A tryptophan sits on a loop just beyond the end of a β-strand, and with a nearby helix, that strand and loop make up our binding site. The target is ribosomal RNA small subunit methyltransferase D from Enterobacteriaceae. Every structure here is predicted, and each verdict on binding is computed from the modelled interface, not measured.

Here is the target: MVDARCLDCFAGSGALGLEALSRYAADATLLEMDRAVSQQLQKNLATLKAANARVVNANTLAFLAQPGTPHHVVFVDPPFRKGLLEETLQLLETKGWLADDALIYVESEWKRSAARSGELGIIP

And here is the starting minibinder, 83 residues long: MKKKKKKRYILKIFLEGEGGLDVVEISASKEVSKVWKEVFEIQEEAKKKSKSPEEFRERFMSYLIKFLEERGFEYKLRKILLQ

The predicted pose of the binder on its target:
């Protein structure tokens, strides 16, 4: 997948979006609502010289409620709330955030020991 | 109209397994949020009936595959090995 646009809806550490950038994505948008976490993520991007990644400090549902642009790879790994994941998927689909044949990576709470997720290459 | 007929999204669900991850790739043509909701309910049922992580993993996979086949979803199973 050349020139893939990636959206990490609940970025946290940014591990998923950064992994996509290292392997195939042309750019990545990382959404993180917590200001301190987003600031640390921005520092980490600067250290890694990740010019094609950007952090948006925003509430994910509010951000996605706007008209979107198509993204080819989307990560949805929200904190513990089953309704939040469902709401996010609904906005992604209805507001135009998904390209044709978009890959939607959903990591659920059942993946408790995922400390090695970034190393496993969860990318196709 | 925002209905997306013929469009296809691929939901990738990851489960921790022995020496790697098991991945279920589900092709959904619309209403991916509802597909996820049903998968989540299957997960919760499997957790309720299981007494160990290994039993949960086997039960969840079994229930999920049964659901996908009964509903006619196109899906693919993959395994990602650690190192």
């Amino acid at each position: 997948m050349v020139d893939a646009r990636c959206l990490d809806c609940f970025a946290g550490s940014g591990a998923l979006g950064l992994e996509a950038l290292s392997r195939y994505a042309a750019d990545a948008t990382l959404l993180e609502m917590d200001r301190a976490v987003s600031q640390q993520l921005q520092k980490n991007l600067a250290t890694l010289k990740a010019a094609n990644a950007r952090v948006v400090n925003a509430n994910t549902l509010a951000f996605l409620a706007q008209p979107g642009t198509p993204h080819h790879v989307v990560f949805v790994d929200p904190p513990f709330r089953k309704g939040l994941l469902e709401e996010t998927l609904q906005l992604l689909e209805t507001k135009g955030w998904l390209a044709d044949d978009a890959l939607i990576y959903v990591e659920s709470e059942w993946k408790r020991s995922a400390a090695r997720s970034g190393e496993l290459g969860i990318i196709p | 109209m925002k209905k997306k007929k013929k469009k296809r999204y691929i939901l990738k669900i990851f489960l921790e397994g022995e020496g790697g991850l098991d991945v279920v790739e589900i092709s959904a043509s619309k209403e991916v949020s509802k597909v996820w909701k049903e998968v989540f309910e299957i997960q919760e049922e499997a957790k309720k009936k299981s007494k160990s992580p290994e039993e949960f993993r086997e039960r969840f996979m079994s229930y999920l595959i049964k659901f996908l086949e009964e509903r006619g979803f196109e899906y693919k199973l993959r395994k990602i090995l650690l190192q």

The binder's first strand pairs with the target's backbone from Asp101 to Val106. Its first helix lies against the target's Leu85, Leu89 and Glu93, and its second reaches that tryptophan, Trp110. All changes are in the binder, and each mutant is made from, and compared with, the current lead.

We begin with arginine in place of Gln83, and predicted binding is essentially unchanged. Neither residue, at the binder's tail, holds a steady contact with the target. The starting design remains the current lead.

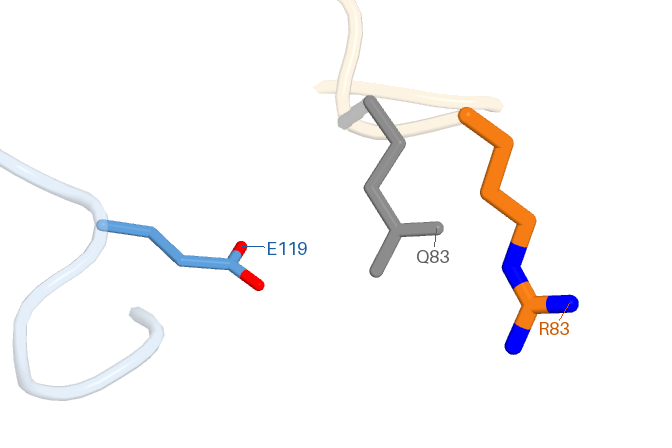
Arginine in place of Gln83 is shown with the target's Glu119; in these close-ups the old side chain is gray, the new one orange and target residues blue. Throughout, dashed lines are the polar contacts of just the one model drawn; the text goes by what most predictions agree on, which may be fewer bonds.

With phenylalanine in place of Ile13, the modelled interface again rates about the same. On the first strand, isoleucine only grazes the target's Val106. The ring packs against it, but contacts from the binder's first helix lapse, perhaps cancelling any benefit. We keep isoleucine.

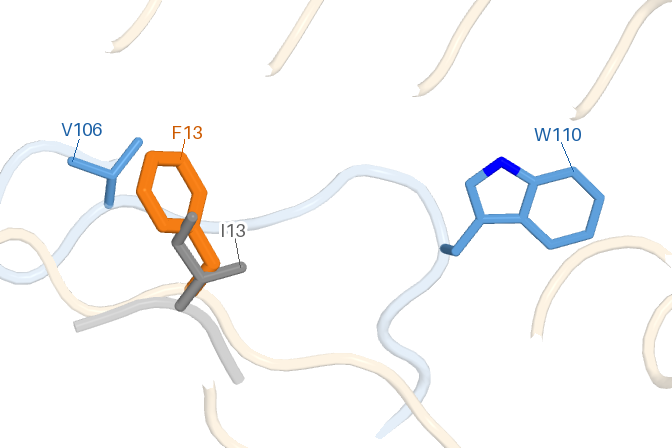
Phenylalanine in place of Ile13, with the target's Val106 and Trp110.

Alanine in place of Ser50 gives a better predicted binder. The serine, in the loop between the helices, has no steady partner, whereas alanine packs on the target's Trp110. The pose shifts, and the binder's Phe56 and Phe60 gain contact with the target's Glu109 and Ser108, respectively. A methyl group plausibly suits the indole ring better than a hydroxyl does. This becomes the current lead.

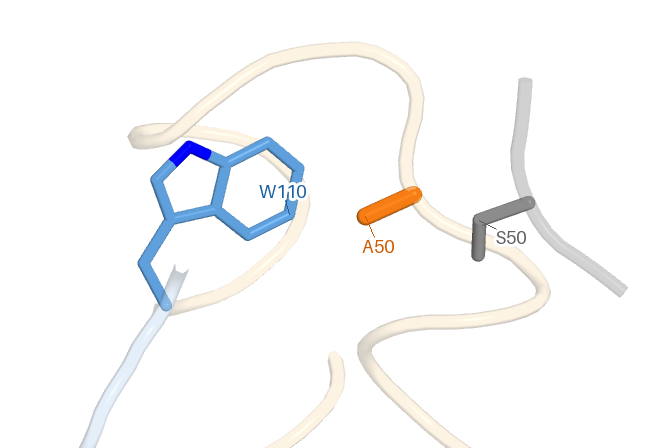
Alanine in place of Ser50, with the target's Trp110.

Next comes glutamate in place of Phe40, and predicted binding is weaker. The phenylalanine, on the first helix, merely brushes the target's Lys82. Glutamate ends up near the target's Glu86, where like charges probably repel, and the pose and strand pairing shift. We discard it.

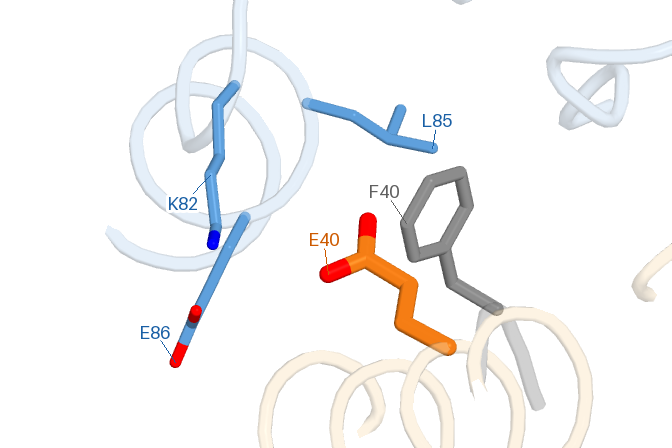
Glutamate in place of Phe40, with the target's Lys82, Leu85 and Glu86.

Proline in place of Ile10 is expected to reduce affinity sharply. Isoleucine packs on the target's Leu103 while its backbone hydrogen-bonds to Ala102 and Ile104. Proline has no amide hydrogen to donate and fits strands poorly, which likely explains why no reliable binding pose emerges. Isoleucine stays.

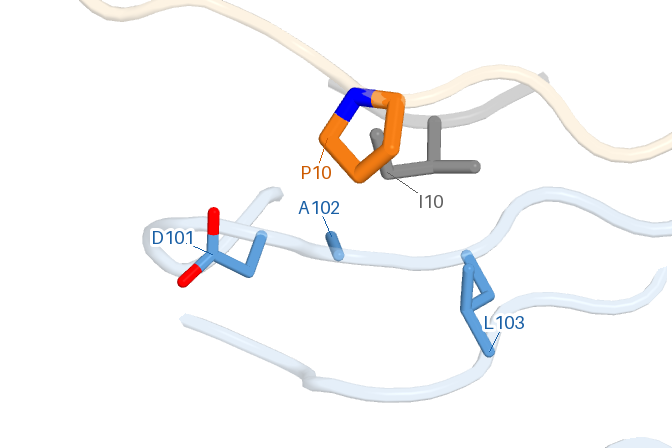
Proline in place of Ile10, with the target's Asp101, Ala102 and Leu103.

Now take arginine in place of Lys5, serine in place of Ile13 and tyrosine in place of Phe40. This is a poorer predicted binder, and the model cannot place it with confidence. The original residues touch the target lightly at most, so their contacts explain little, and no single change can be blamed. None is kept.

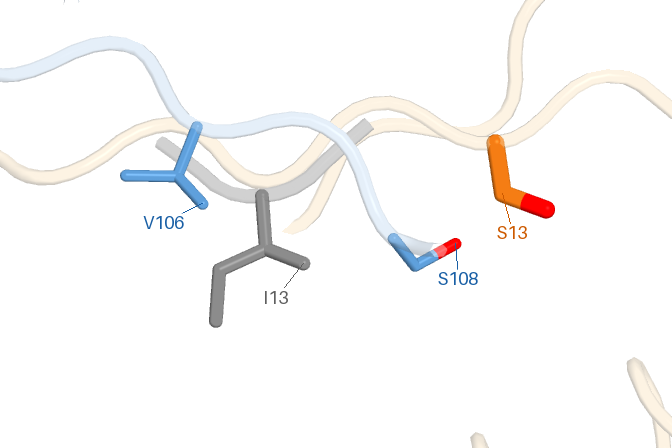
Serine in place of Ile13, laid onto the earlier design's pose, with the target's Val106 and Ser108.

Histidine in place of Arg8, with serine in place of Lys12, leaves predicted binding about level. Histidine trades a salt bridge to the target's Asp101 for a hydrogen bond. Serine gives up packing on the target's Leu103 and a hydrogen bond to Tyr105. Both keep their backbone pairing, which may be what matters most here. The current lead stands.

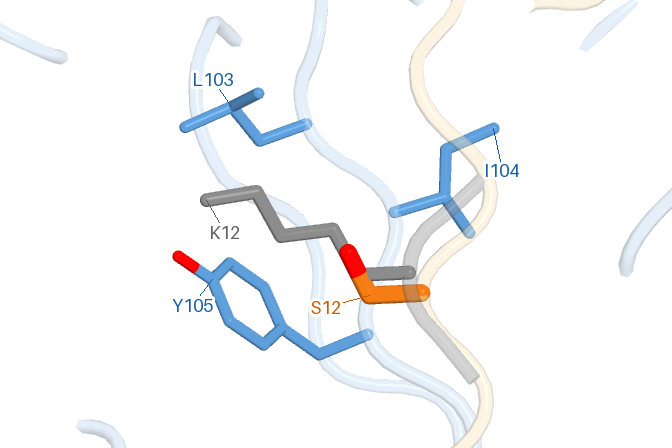
Serine in place of Lys12, with the target's Leu103, Ile104 and Tyr105.

With histidine in place of Glu16, the modelled interface improves. At this end of the first strand, glutamate sits close to the target's Glu107, acid against acid. Histidine packs on that residue and hydrogen-bonds to it, apparently turning repulsion into attraction. We carry it forward.

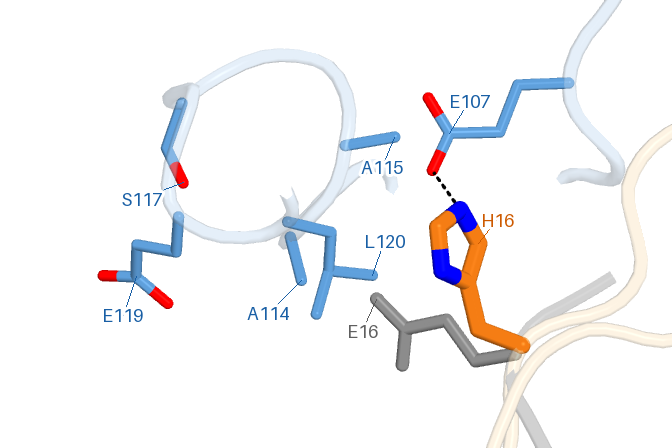
Histidine in place of Glu16, with target residues including Glu107 and Glu119.

The next mutant has tyrosine in place of Ile13 and leucine in place of Phe14, and its predicted binding is weaker. Tyrosine packs on the target's Val106 and Ser108, and leucine retains the phenylalanine's partners, including Tyr105 and Glu107. However, the binder's Gln43 loses its hold on the target's Ser108 and Glu109. Crowding or the loss of a broad aromatic surface could be responsible. We drop both changes.

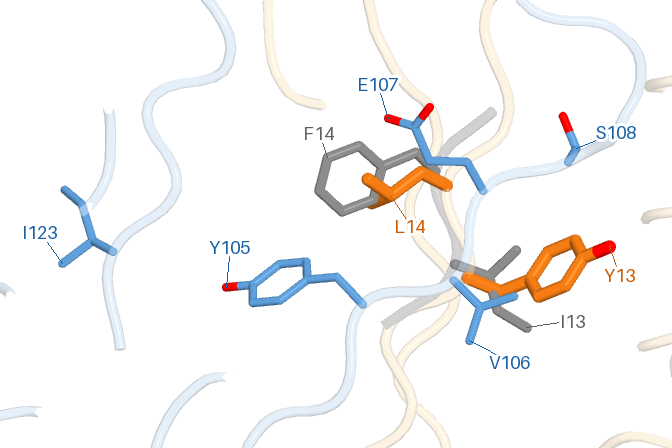
Leucine in place of Phe14 and tyrosine in place of Ile13, with target residues including Tyr105, Val106, Glu107 and Ser108.

Leucine in place of Lys47 makes a far poorer predicted binder. From the first helix, lysine packs on the target's Glu109 and Trp110 and hydrogen-bonds to the Glu109 backbone. Leucine keeps only the tryptophan contact. This suggests that the position needs a long side chain ending in a hydrogen-bond donor, and we reject leucine.

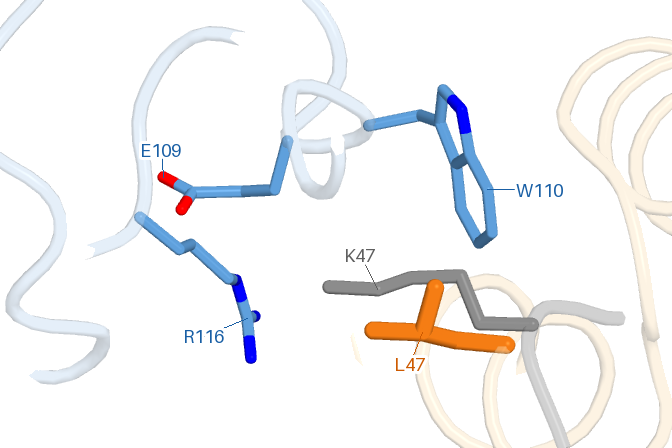
Leucine in place of Lys47, with the target's Glu109, Trp110 and Arg116.

Isoleucine in place of Lys12, together with arginine in place of Lys47, is expected to enhance affinity. Isoleucine, which favors strands, keeps the backbone pairing and the packing on the target's Leu103 and Tyr105, though not the hydrogen bond to Tyr105. Arginine hydrogen-bonds to the target's backbone at both Glu109 and Trp110, despite approaching the like-charged Arg112. Either change could be helping, and both enter the current lead.

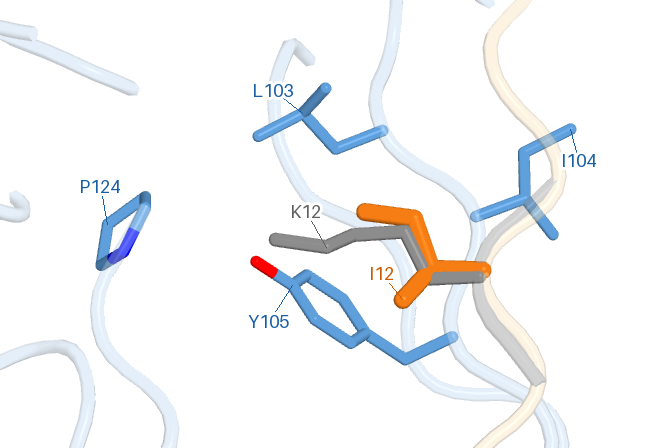
Isoleucine in place of Lys12, with the target's Leu103, Ile104, Tyr105 and Pro124.

Consider lysine in place of Glu31, threonine in place of Ser52 and leucine in place of Phe56. The modelled interface deteriorates badly. Position 31 loses its backbone hydrogen bond to the target's Glu93, and position 52 its faint touch on Trp110. Leucine still meets the target's Trp110 but no longer Glu109. The pose shifts and the binder's Phe14 loses its pairing with the target's Ser108. We cannot apportion the damage, and we keep none of these.

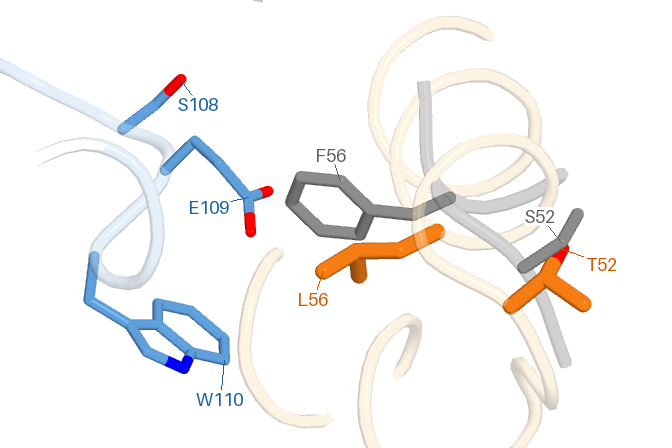
Leucine in place of Phe56 and threonine in place of Ser52, with the target's Ser108, Glu109 and Trp110.

With phenylalanine in place of Ile13 and methionine in place of Ala50, predicted binding is much weaker, and no dependable pose is found. Phenylalanine was tolerated alone, so one suspects methionine is too bulky where alanine meets the target's Trp110. That earlier test used a different background, though, so doubt remains. The pair is set aside.

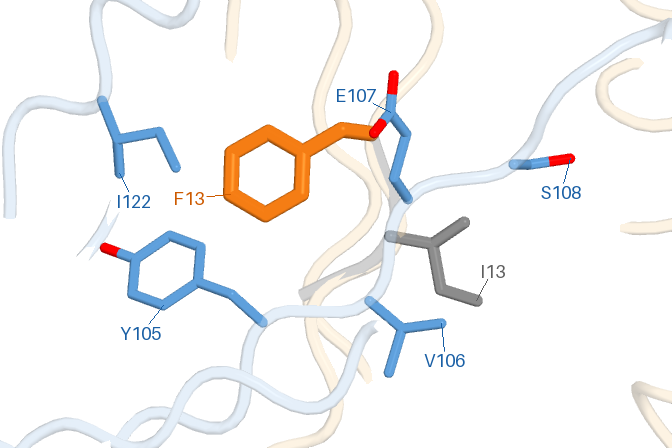
Phenylalanine in place of Ile13, laid onto the earlier design's pose, with the target's Tyr105 through Ser108 and Ile122.

Arginine in place of Ser29, plus threonine in place of Gln43, yields a much poorer predicted binder, with no trustworthy pose. Serine, on the second strand, has no steady target contact, while glutamine hydrogen-bonds to the target's Ser108. Threonine may be too short to do so, but the arginine could also be at fault. Neither is retained.

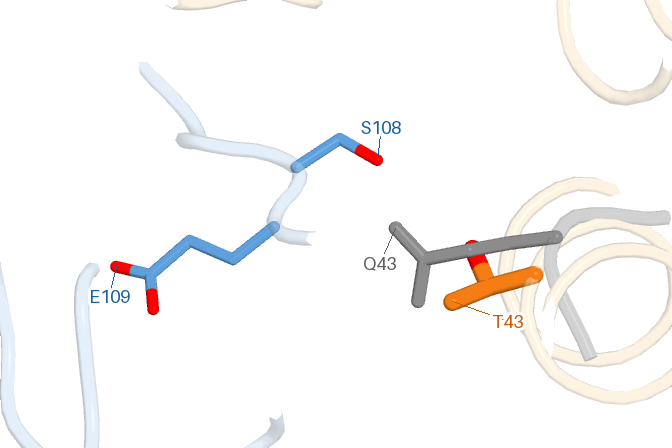
Threonine in place of Gln43, laid onto the earlier design's pose, with the target's Ser108 and Glu109.

Proline in place of Ile10 comes up again, now in the current lead, and predicted binding is far weaker. Once more there is no reliable pose. The intervening gains evidently cannot make up for disrupting the pairing with the target's Ala102 and Ile104, so isoleucine remains.

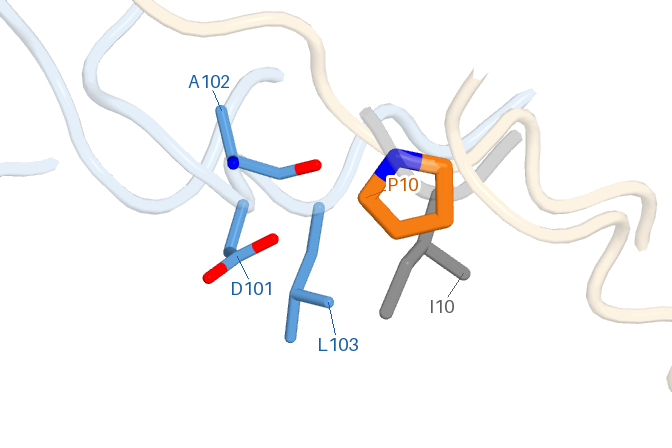
Proline in place of Ile10, laid onto the earlier design's pose, with the target's Asp101, Ala102 and Leu103.

Leucine in place of Val32 is expected to enhance affinity. Both residues, at the start of the first helix, pack on the target's Glu93 and hydrogen-bond to it through their backbone. Packing on the target's Ile104 actually lapses, while the binder's Lys7 gains a salt bridge to the target's Asp100. The local contacts do not explain the gain, though leucine's greater liking for helices might. We adopt it.

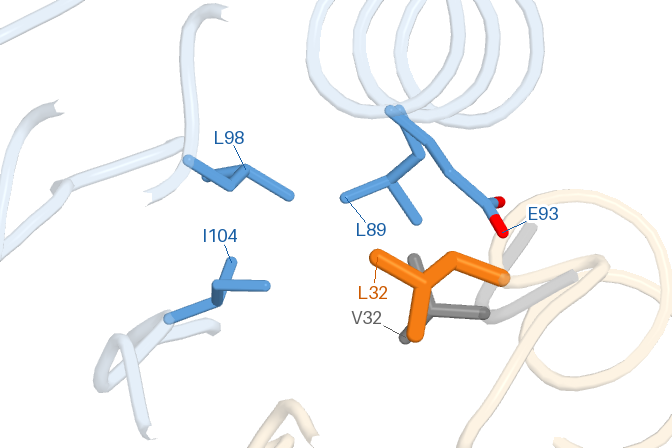
Leucine in place of Val32, with the target's Leu89, Glu93, Leu98 and Ile104.

Now we have glycine in place of Lys30, glycine in place of Glu31 and arginine in place of Lys37. Predicted binding is stronger. The glycines preserve their loop's contacts with the target's Glu93, including the backbone hydrogen bond from position 31. Arginine, on the first helix, adds a salt bridge to the target's Glu86, where lysine only packed. The binder's Leu32 and Ser33 also settle against the target's Leu89. The charge pair and a more pliable loop may both contribute, and the whole set goes forward.

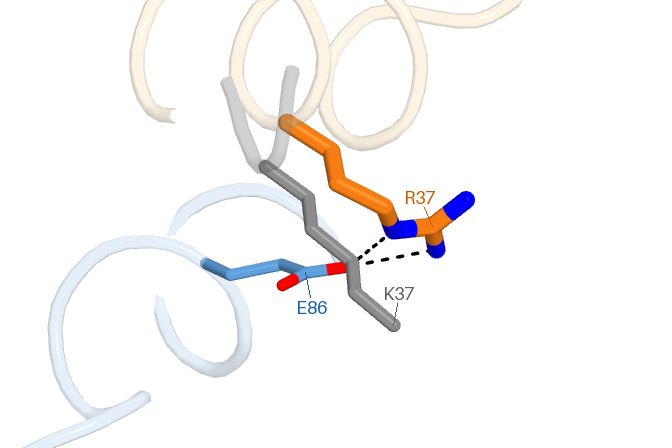
Arginine in place of Lys37, with the target's Glu86.

With serine in place of Ile13 and asparagine in place of Phe60, the modelled interface deteriorates severely. The pose shifts and the strand pairing slips. Serine's backbone now bonds to the target's Lys111, and position 60, on the second helix, moves from the target's Ser108 to Trp110. Making these hydrophobic positions polar may unsettle the binder's own core. We decline both changes.

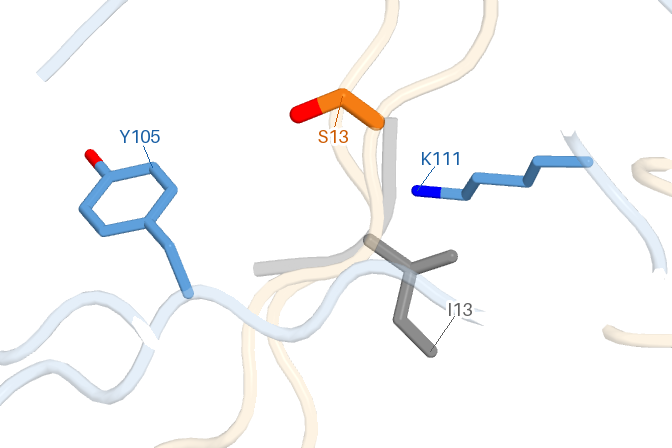
Serine in place of Ile13, with the old binder laid onto the new pose and the target's Tyr105 and Lys111.

Isoleucine in place of Pro53 is expected to reduce affinity. Both pack on the target's Trp110, while contacts elsewhere are reshuffled, so there is no obvious contact explanation. Proline may help shape the start of the second helix, and we keep it.

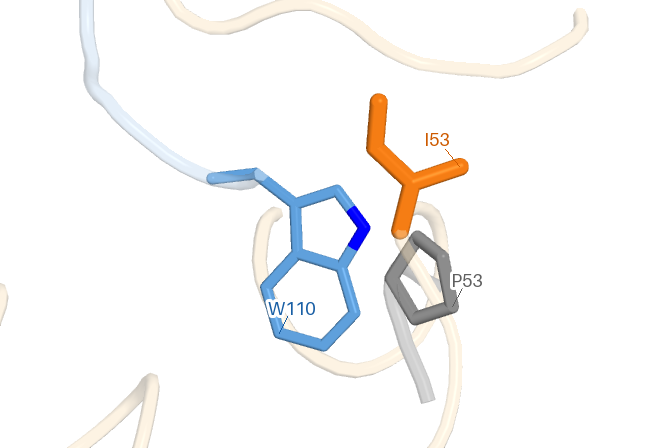
Isoleucine in place of Pro53, with the target's Trp110.

The best design overall therefore carries Ile12, His16, Gly30, Gly31, Leu32, Arg37, Arg47 and Ala50. It is a far better predicted binder than the start, with a confidently modelled interface.

Here is its sequence: MKKKKKKRYILIIFLHGEGGLDVVEISASGGLSKVWREVFEIQEEARKKAKSPEEFRERFMSYLIKFLEERGFEYKLRKILLQ

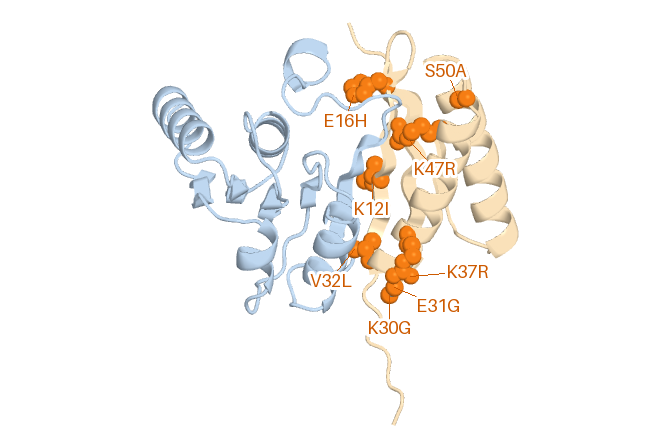
The final complex, with the target pale blue, the binder pale orange and side chains that differ from the start as orange spheres.

So what does this target want? The predictions favor, first, an unbroken binder strand, with positions 8, 10, 12 and 14 pairing along the target's backbone from Asp101 to Ser108. Hydrophobic side chains at 10, 12 and 14 cover the target's Leu103 and Tyr105, although position 12 also accepts polar residues. Histidine at 16 complements the target's Glu107.

Against the target's helix, they favor the binder's Leu32 and Trp36 over the target's Leu89, a backbone hydrogen bond from position 31 to Glu93, and arginine at 37 facing Glu86. Around the target's Trp110, they favor small, nonpolar Ala50, with Pro53 and Phe56 alongside, and a long donor such as arginine at 47 to reach the loop backbone. The binder's Gln43 and Phe60 meet the target's Ser108.

They argue against proline at 10, acids at 16 or 40, and a purely hydrophobic side chain at 47. Less certainly, since these changes came with others, they discourage bulk at 50, a shorter side chain at 43, and small polar residues at 13 or 60.